Our target is an ASCH domain-containing protein. The site we are looking at spans loops, strands and helical segments, and mixes hydrophobic side chains with acidic ones.

The target sequence is: MAKKTKEAKNELYLVLTKEWFDKILSGEKKEEYRDFTDFYITRLGVIDKEGDLVDTKKYDTIRFQLGYAPEAPKMIVKCEDVIIEHDEDAGDVLTSENCNFVIVLGEILEKINC

Our binder is a nanobody, and it starts as: EVQLVESGGGLVQPGGSLRLSCAASGFTGYILLMAWYRQAPGKGRELVAGIFGYIIISYADSVKGRFTISRDNAKNTLYLQMNSLRPEDTAVYYCAAATGAEFLNGGPLHWGQGTLVTVSS

Here is the predicted structure of the unmutated complex.
Amino acid sequence: MAKKTKEAKNELYLVLTKEWFDKILSGEKKEEYRDFTDFYITRLGVIDKEGDLVDTKKYDTIRFQLGYAPEAPKMIVKCEDVIIEHDEDAGDVLTSENCNFVIVLGEILEKINC
Amino acid sequence: EVQLVESGGGLVQPGGSLRLSCAASGFTGYILLMAWYRQAPGKGRELVAGIFGYIIISYADSVKGRFTISRDNAKNTLYLQMNSLRPEDTAVYYCAAATGAEFLNGGPLHWGQGTLVTVSS
């Protein structure tokens, strides 16, 4: 306790294609959408011990990486929220197929090899 | 054994207010999704407002700024505060709900029996 003076940040790590990486880097894209796959439920959802999704995870930052190469470009972006949005055009009855996780992006905090 | 029981409907004059409640019981997990739907005579059922946990995910355009969805997780109760009511808000209002598991598995929503709201002079 005495050696720790601040809380650890919760950071989400995502690897992107060039198109999406560049759109976030330029400031054109302010939100990242993810389907309710098992992978994203684990990464973005809060799952209780019964296996139920009960909330979305709260992240402080997102680390976006362009591809998997050594020295790949990266950026650290503030995470404003992880929310759920409904696609009104897909139907009125709410389902996992007409809703998505939405990662709401804030300012870029750091750029690496960009 | 799953039950959704709506209350708070009634007859109200235009410009008036009502507060709907929906008490949920019998669910075997956390009720992740709760929503209000309405169905006017001769029309299809429409989503009024939805809430995922405490995150509001939708309001119908016709009710934005007038209606407020909220929930009390400790009581498993959903609310709809309806202000500035209009004759076109006349409908049967239905509560709908699902656990996180039911939602993710594509299961149907659970529905209440509805509460009638009549806005009339």

All the effects we discuss are computed from the interfaces of predicted structures, and none is measured. Numbering runs sequentially along each chain, without an antibody scheme. Every mutation is in the nanobody, and each variant is built on and compared with the best design so far, which we call the template.

## Variant 1

We begin in CDR2, with G to S at position 50 and F to N at position 52. G50 grazes target L94, and F52 rests against target I84. The predicted outcome is a large loss of affinity, with no reliable bound arrangement. Serine may crowd a tight spot, or polar asparagine may suit this hydrophobic surface poorly.

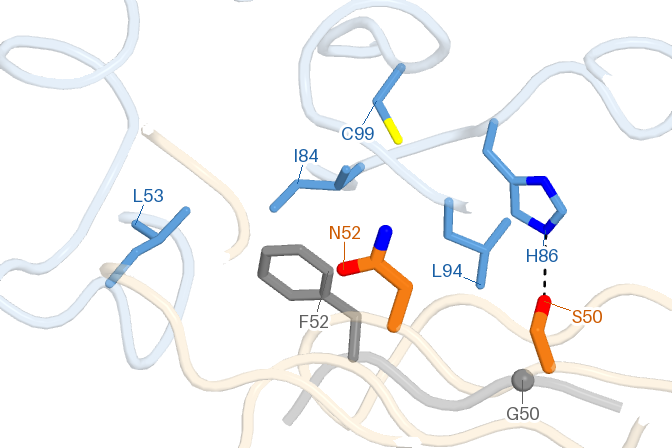
G to S at position 50 and F to N at position 52, with old side chains gray, new ones orange, and target residues, including I84 and L94, blue. These views use one predicted model apiece and draw its polar contacts as dashes; the text goes by what most predictions agree on, which may be fewer bonds.

## Variant 2

Next come I to F at position 57 and F to T at position 103. I57, in CDR2, touches target I84 and L94, while F103, in CDR3, lies against target F36, L94, T95 and S96. Modeling suggests that the pair greatly loosens binding. The nanobody cannot be placed with confidence, and either added bulk at 57 or the missing ring at 103 could be responsible.

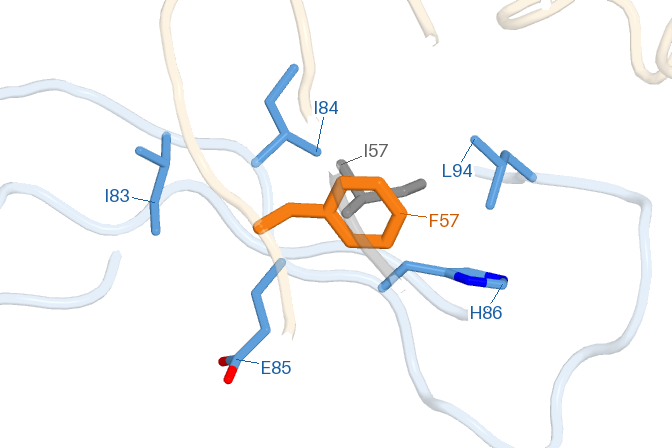
I to F at position 57, with target I84, H86 and L94.

## Variant 3

Now we remove one hydroxyl and add another: Y to F at position 30, and F to Y at position 103. Y30, in CDR1, contacts target V54, and F103 meets target F36 and the L94 to S96 loop. Predicted affinity goes far down, leaving no dependable pose. Burying a hydroxyl at 103 could be costly, though we cannot separate the two mutations.

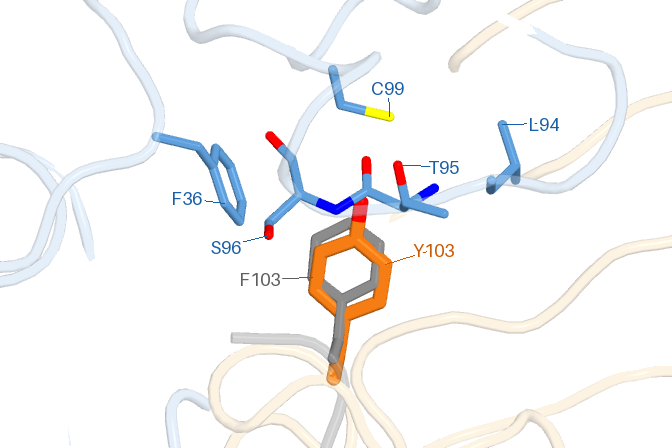
F to Y at position 103, with target F36 and L94 to S96.

## Variant 4

Take L to F at position 33, where the CDR1 leucine leans on target L94. Under this mutation, computed affinity moves sharply downward. No convincing complex emerges, but since both side chains are hydrophobic, the ring's size or shape is the likely problem.

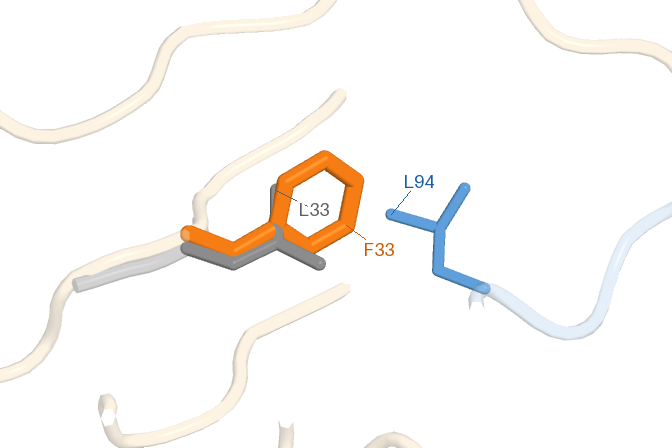
L to F at position 33, with target L94.

## Variant 5

Here we have T to K at position 99 and F to N at position 103. T99, in CDR3, brushes target D52, and F103 covers target F36 and L94. The prediction flags a steep drop in affinity and gives no trustworthy pose. Any attraction between lysine and the aspartate seems insufficient, perhaps because asparagine gives up so much hydrophobic contact.

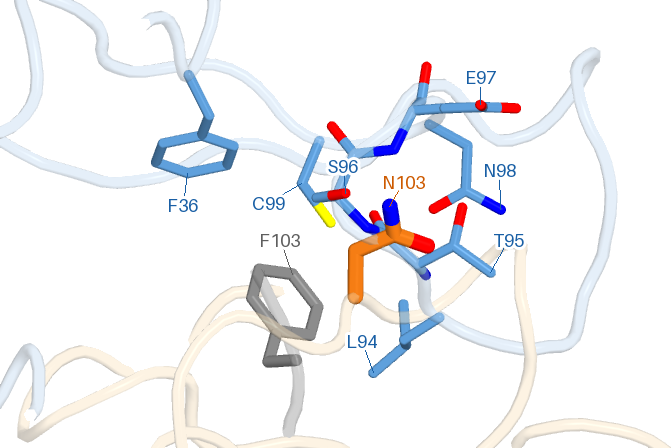
F to N at position 103, laid onto the template's pose, with target F36, L94 and S96.

## Variant 6

What about F to L at position 103 alone, replacing the ring that meets target F36 and L94 to S96? With this mutation, binding is expected to weaken greatly. There is no reliable complex to inspect, but this time the position is isolated. Hydrophobicity alone appears inadequate, and the broad, flat ring probably matters.

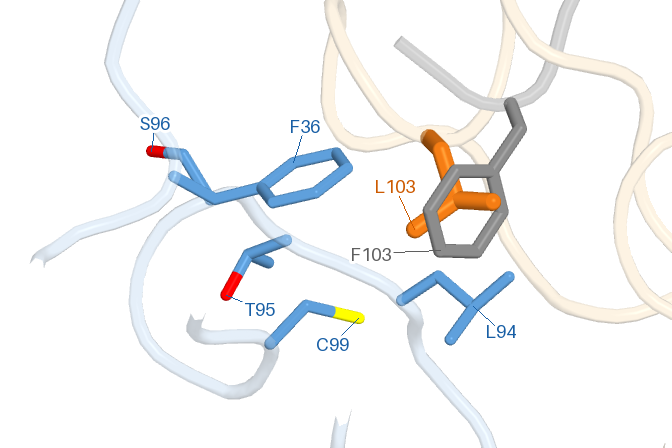
F to L at position 103, with target F36, L94 and C99.

## Variant 7

This variant combines F to R at position 103 with L to F at position 104. Both original residues touch target F36, and L104 also reaches target I41. The predicted result is a major loss of affinity, with the pose unresolved. A charge against hydrophobic surface is a plausible cause, and the larger residue next door may contribute.

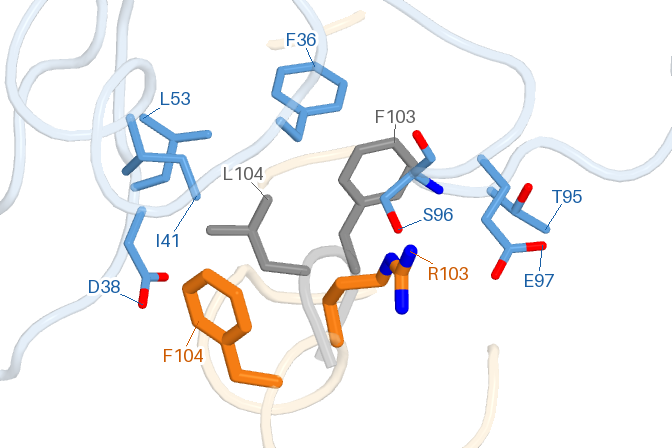
F to R at position 103 and L to F at position 104, laid onto the template's pose, with target F36, D38 and I41.

## Variant 8

Now F to L at position 103 comes with L to Y at position 109. F103 sits against target F36 and L94 to S96, while L109, also in CDR3, skims target V93 and L94. The model suggests much looser binding and settles on no clear placement. Tyrosine apparently cannot make up for the ring removed at 103.

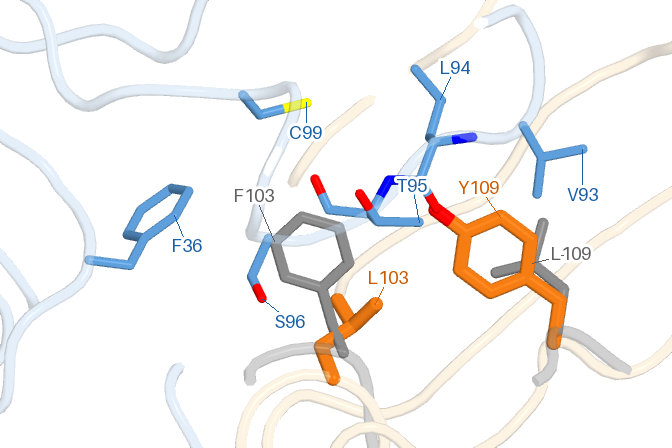
F to L at position 103 and L to Y at position 109, laid onto the template's pose, with target F36, V93 and L94.

## Variant 9

Consider A to R at position 101 with F to N at position 103. A101 hydrogen-bonds through its backbone to target D52, and F103 spans target F36 and L94 to S96. Predicted affinity falls a long way. Without a credible pose, we cannot tell whether arginine reaches the aspartate, and losing the ring may be explanation enough.

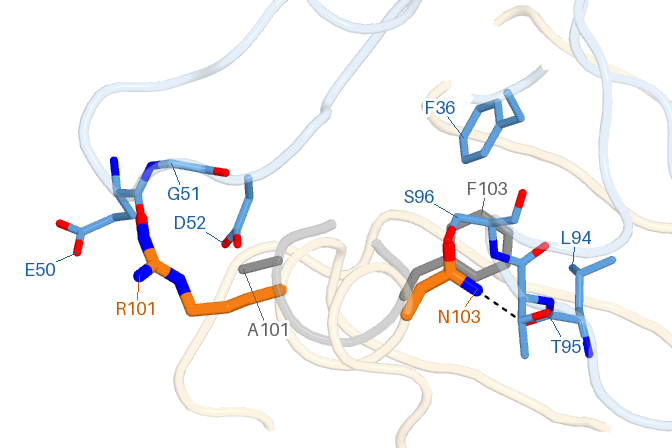
A to R at position 101 and F to N at position 103, with target F36, D52 and L94.

## Variant 10

Next are L to I at position 32 and L to M at position 104. L32, in CDR1, contacts target L53, and L104 contacts target F36 and I41. Under these mutations, modeled affinity hardly moves, so the starting design remains our template.

I32 touches target L53 and V54, M104 keeps only target I41, and the nanobody's F103 gains a backbone hydrogen bond to target S96. Small gains and losses may cancel.

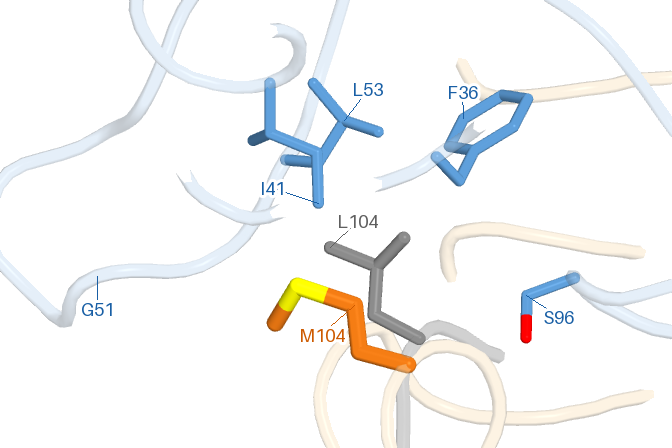
L to M at position 104, with target F36 and I41.

## Variant 11

We turn to Y to I at position 30 and G to L at position 100. Y30 rests on target V54, while G100, in CDR3, lightly touches target D52 and L53. The prediction flags higher affinity, and this variant becomes the template.

The new side chains make only glancing contacts, I30 with target E50 to D52 and L100 with target D38 and I41. Elsewhere, nanobody Y54 gains a backbone-to-backbone hydrogen bond with target L53, L32 reaches target F36, and framework L47 reaches target D92, while I55 leaves target I83. The benefit may come from this wider resettling, and we cannot credit either mutation alone.

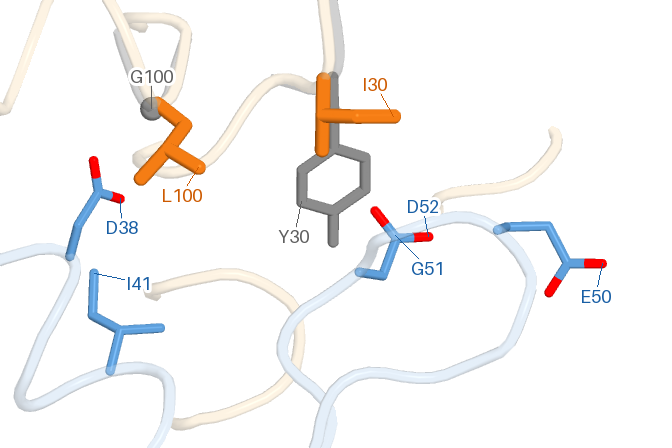
Y to I at position 30 and G to L at position 100, with the old binder laid onto the new pose beside target D38, I41 and E50 to D52.

## Variant 12

On that template come I to L at position 30 and F to N at position 52. I30 grazes target E50 to D52, and F52 now nestles against target F36, I84 and C99. With this pair, binding is expected to weaken severely, and the pose is uncertain. Both variants with asparagine at 52 fare poorly, which suggests a need for hydrophobic character, though neither isolates it.

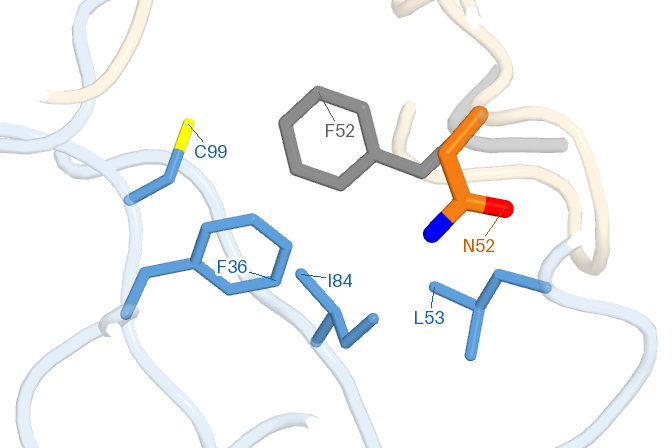
F to N at position 52, laid onto the template's pose, with target F36, I84 and C99.

## Variant 13

Here the mutations are I to P at position 56 and L to I at position 109. I56, in CDR2, has no consistent target contact, and L109 lies against target V93. The predicted outcome is a gain of affinity, so we carry both forward.

P56 also lacks steady contact, and I109 only brushes target V93 and L94. Target D52 gains contact with nanobody I30 and loses it with nanobody N73. These contacts do not explain the gain, although proline might stiffen CDR2 in a useful shape.

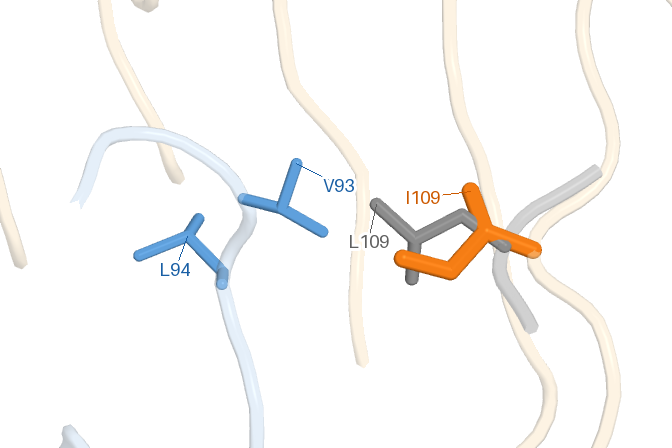
L to I at position 109, with target V93 and L94.

## Variant 14

Now take S to Y at position 58 and L to W at position 104. S58, in CDR2, hydrogen-bonds to target H86, and L104 fits against target F36, D38 and I41. Modeling suggests far looser binding than the template's, with no reliable arrangement. Tyrosine may disrupt the hydrogen bond, or tryptophan may overfill the leucine's space.

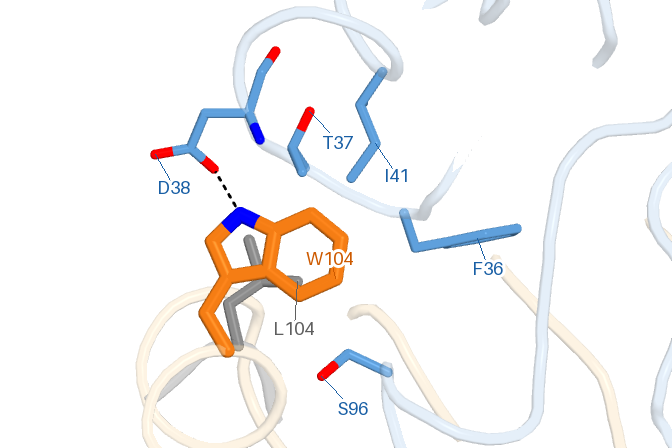
L to W at position 104, with target F36, D38 and I41.

## Variant 15

This mutation is I to M at position 55, where the CDR2 isoleucine now lies along target L53, V54 and D55. Predicted affinity goes down sharply. We have no dependable view of the new contacts, but flexible methionine may fail to reproduce the fit of a compact, branched side chain.

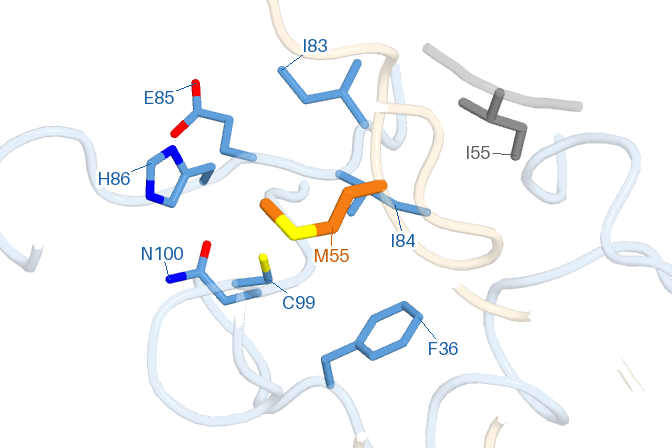
I to M at position 55, laid onto the template's pose, with target F36, I83 and I84.

## Variant 16

Consider L to Y at position 32 with Y to L at position 54. L32 touches target F36 and L53. Y54, in CDR2, contacts target D52 and V54 and pairs its backbone with that of target L53. Under these mutations, computed affinity moves far downward.

Y32 hydrogen-bonds to the backbone of target G51 and contacts target G51 to L53, but gives up target F36. L54 keeps the backbone bond and target V54, but loses target D52. Also gone are nanobody R71's salt bridge with target D52, L47's backbone hydrogen bond to target D92, and L104's contact with target D38. The new hydrogen bond probably cannot repay such scattered losses.

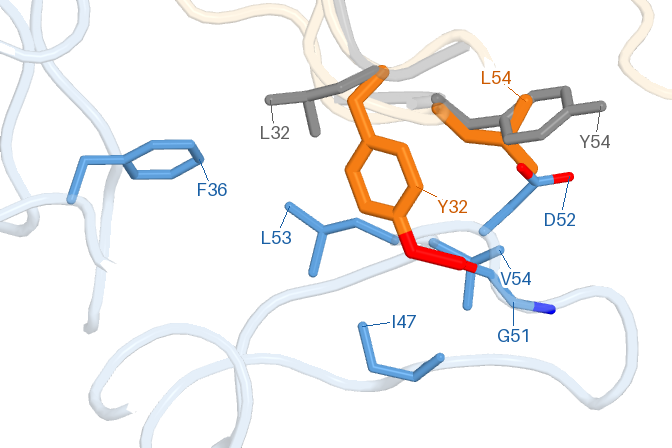
L to Y at position 32 and Y to L at position 54, with target F36 and G51 to V54.

## Variant 17

We come to F to L at position 52, where the ring meets target F36, I84 and C99. With this mutation, binding is expected to strengthen, and the variant becomes the template.

L52 keeps target F36 and C99 but lets go of target I84. Nanobody F103 gains a backbone hydrogen bond to target S96, while L47 loses its own to target D92. Leucine, unlike asparagine, preserves hydrophobic character, and its smaller size may let the neighbors settle better than phenylalanine does.

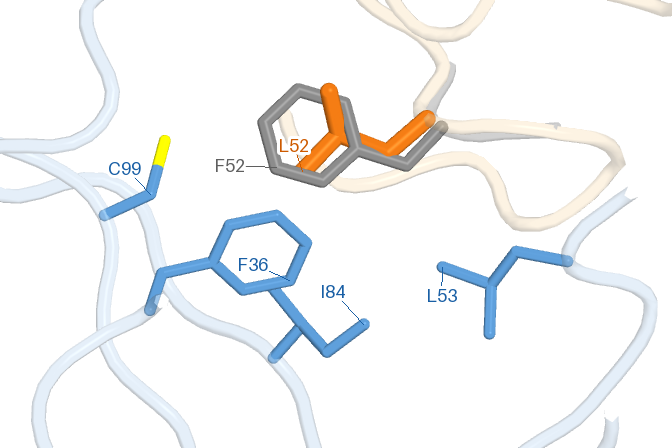
F to L at position 52, with target F36, I84 and C99.

## The resulting design

The best design overall is variant 17: EVQLVESGGGLVQPGGSLRLSCAASGFTGIILLMAWYRQAPGKGRELVAGILGYIPISYADSVKGRFTISRDNAKNTLYLQMNSLRPEDTAVYYCAAATLAEFLNGGPIHWGQGTLVTVSS

It carries I30, L52, P56, L100 and I109. Its interface is modeled with confidence, and its predicted binding is far better than that of the starting design.

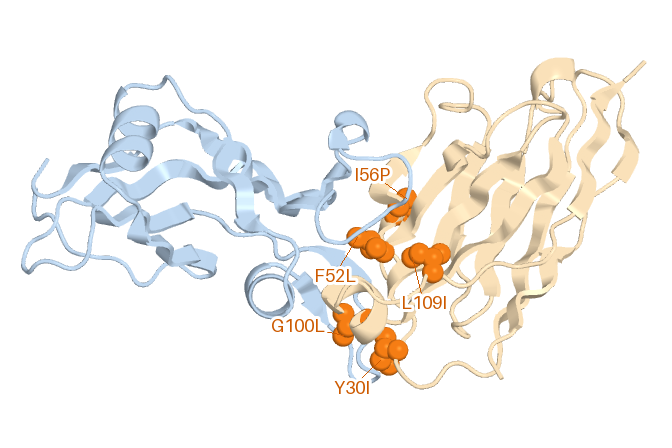
The whole final complex, with the target pale blue, the nanobody pale orange, and side chains that differ from the start as orange spheres.

So what does this target want? The predictions favor closely fitted hydrophobic side chains around target F36, L53 and L94. Single mutations give the clearest preferences in the binder: phenylalanine at 103 against target F36 and L94 to S96, leucine at 33 on target L94, isoleucine at 55 along target L53 to D55, and leucine at 52 against target F36 and C99.

With less certainty, they favor aliphatic residues at binder positions 32, 57 and 104, and keeping I30 with L100 and P56 with I109. The favored interface also has hydrogen bonds from framework Y37 to the backbone of target D92 and L94, from Y54's backbone to target L53, and from S58 to target H86.

The predictions argue against replacing the binder's F103, or putting phenylalanine at 33 or methionine at 55. Paired mutations also caution against a polar residue at 52 and bulky aromatics at 32, 57, 58 or 104. On this surface, a hydrophobic side chain appears to need a matching shape as well.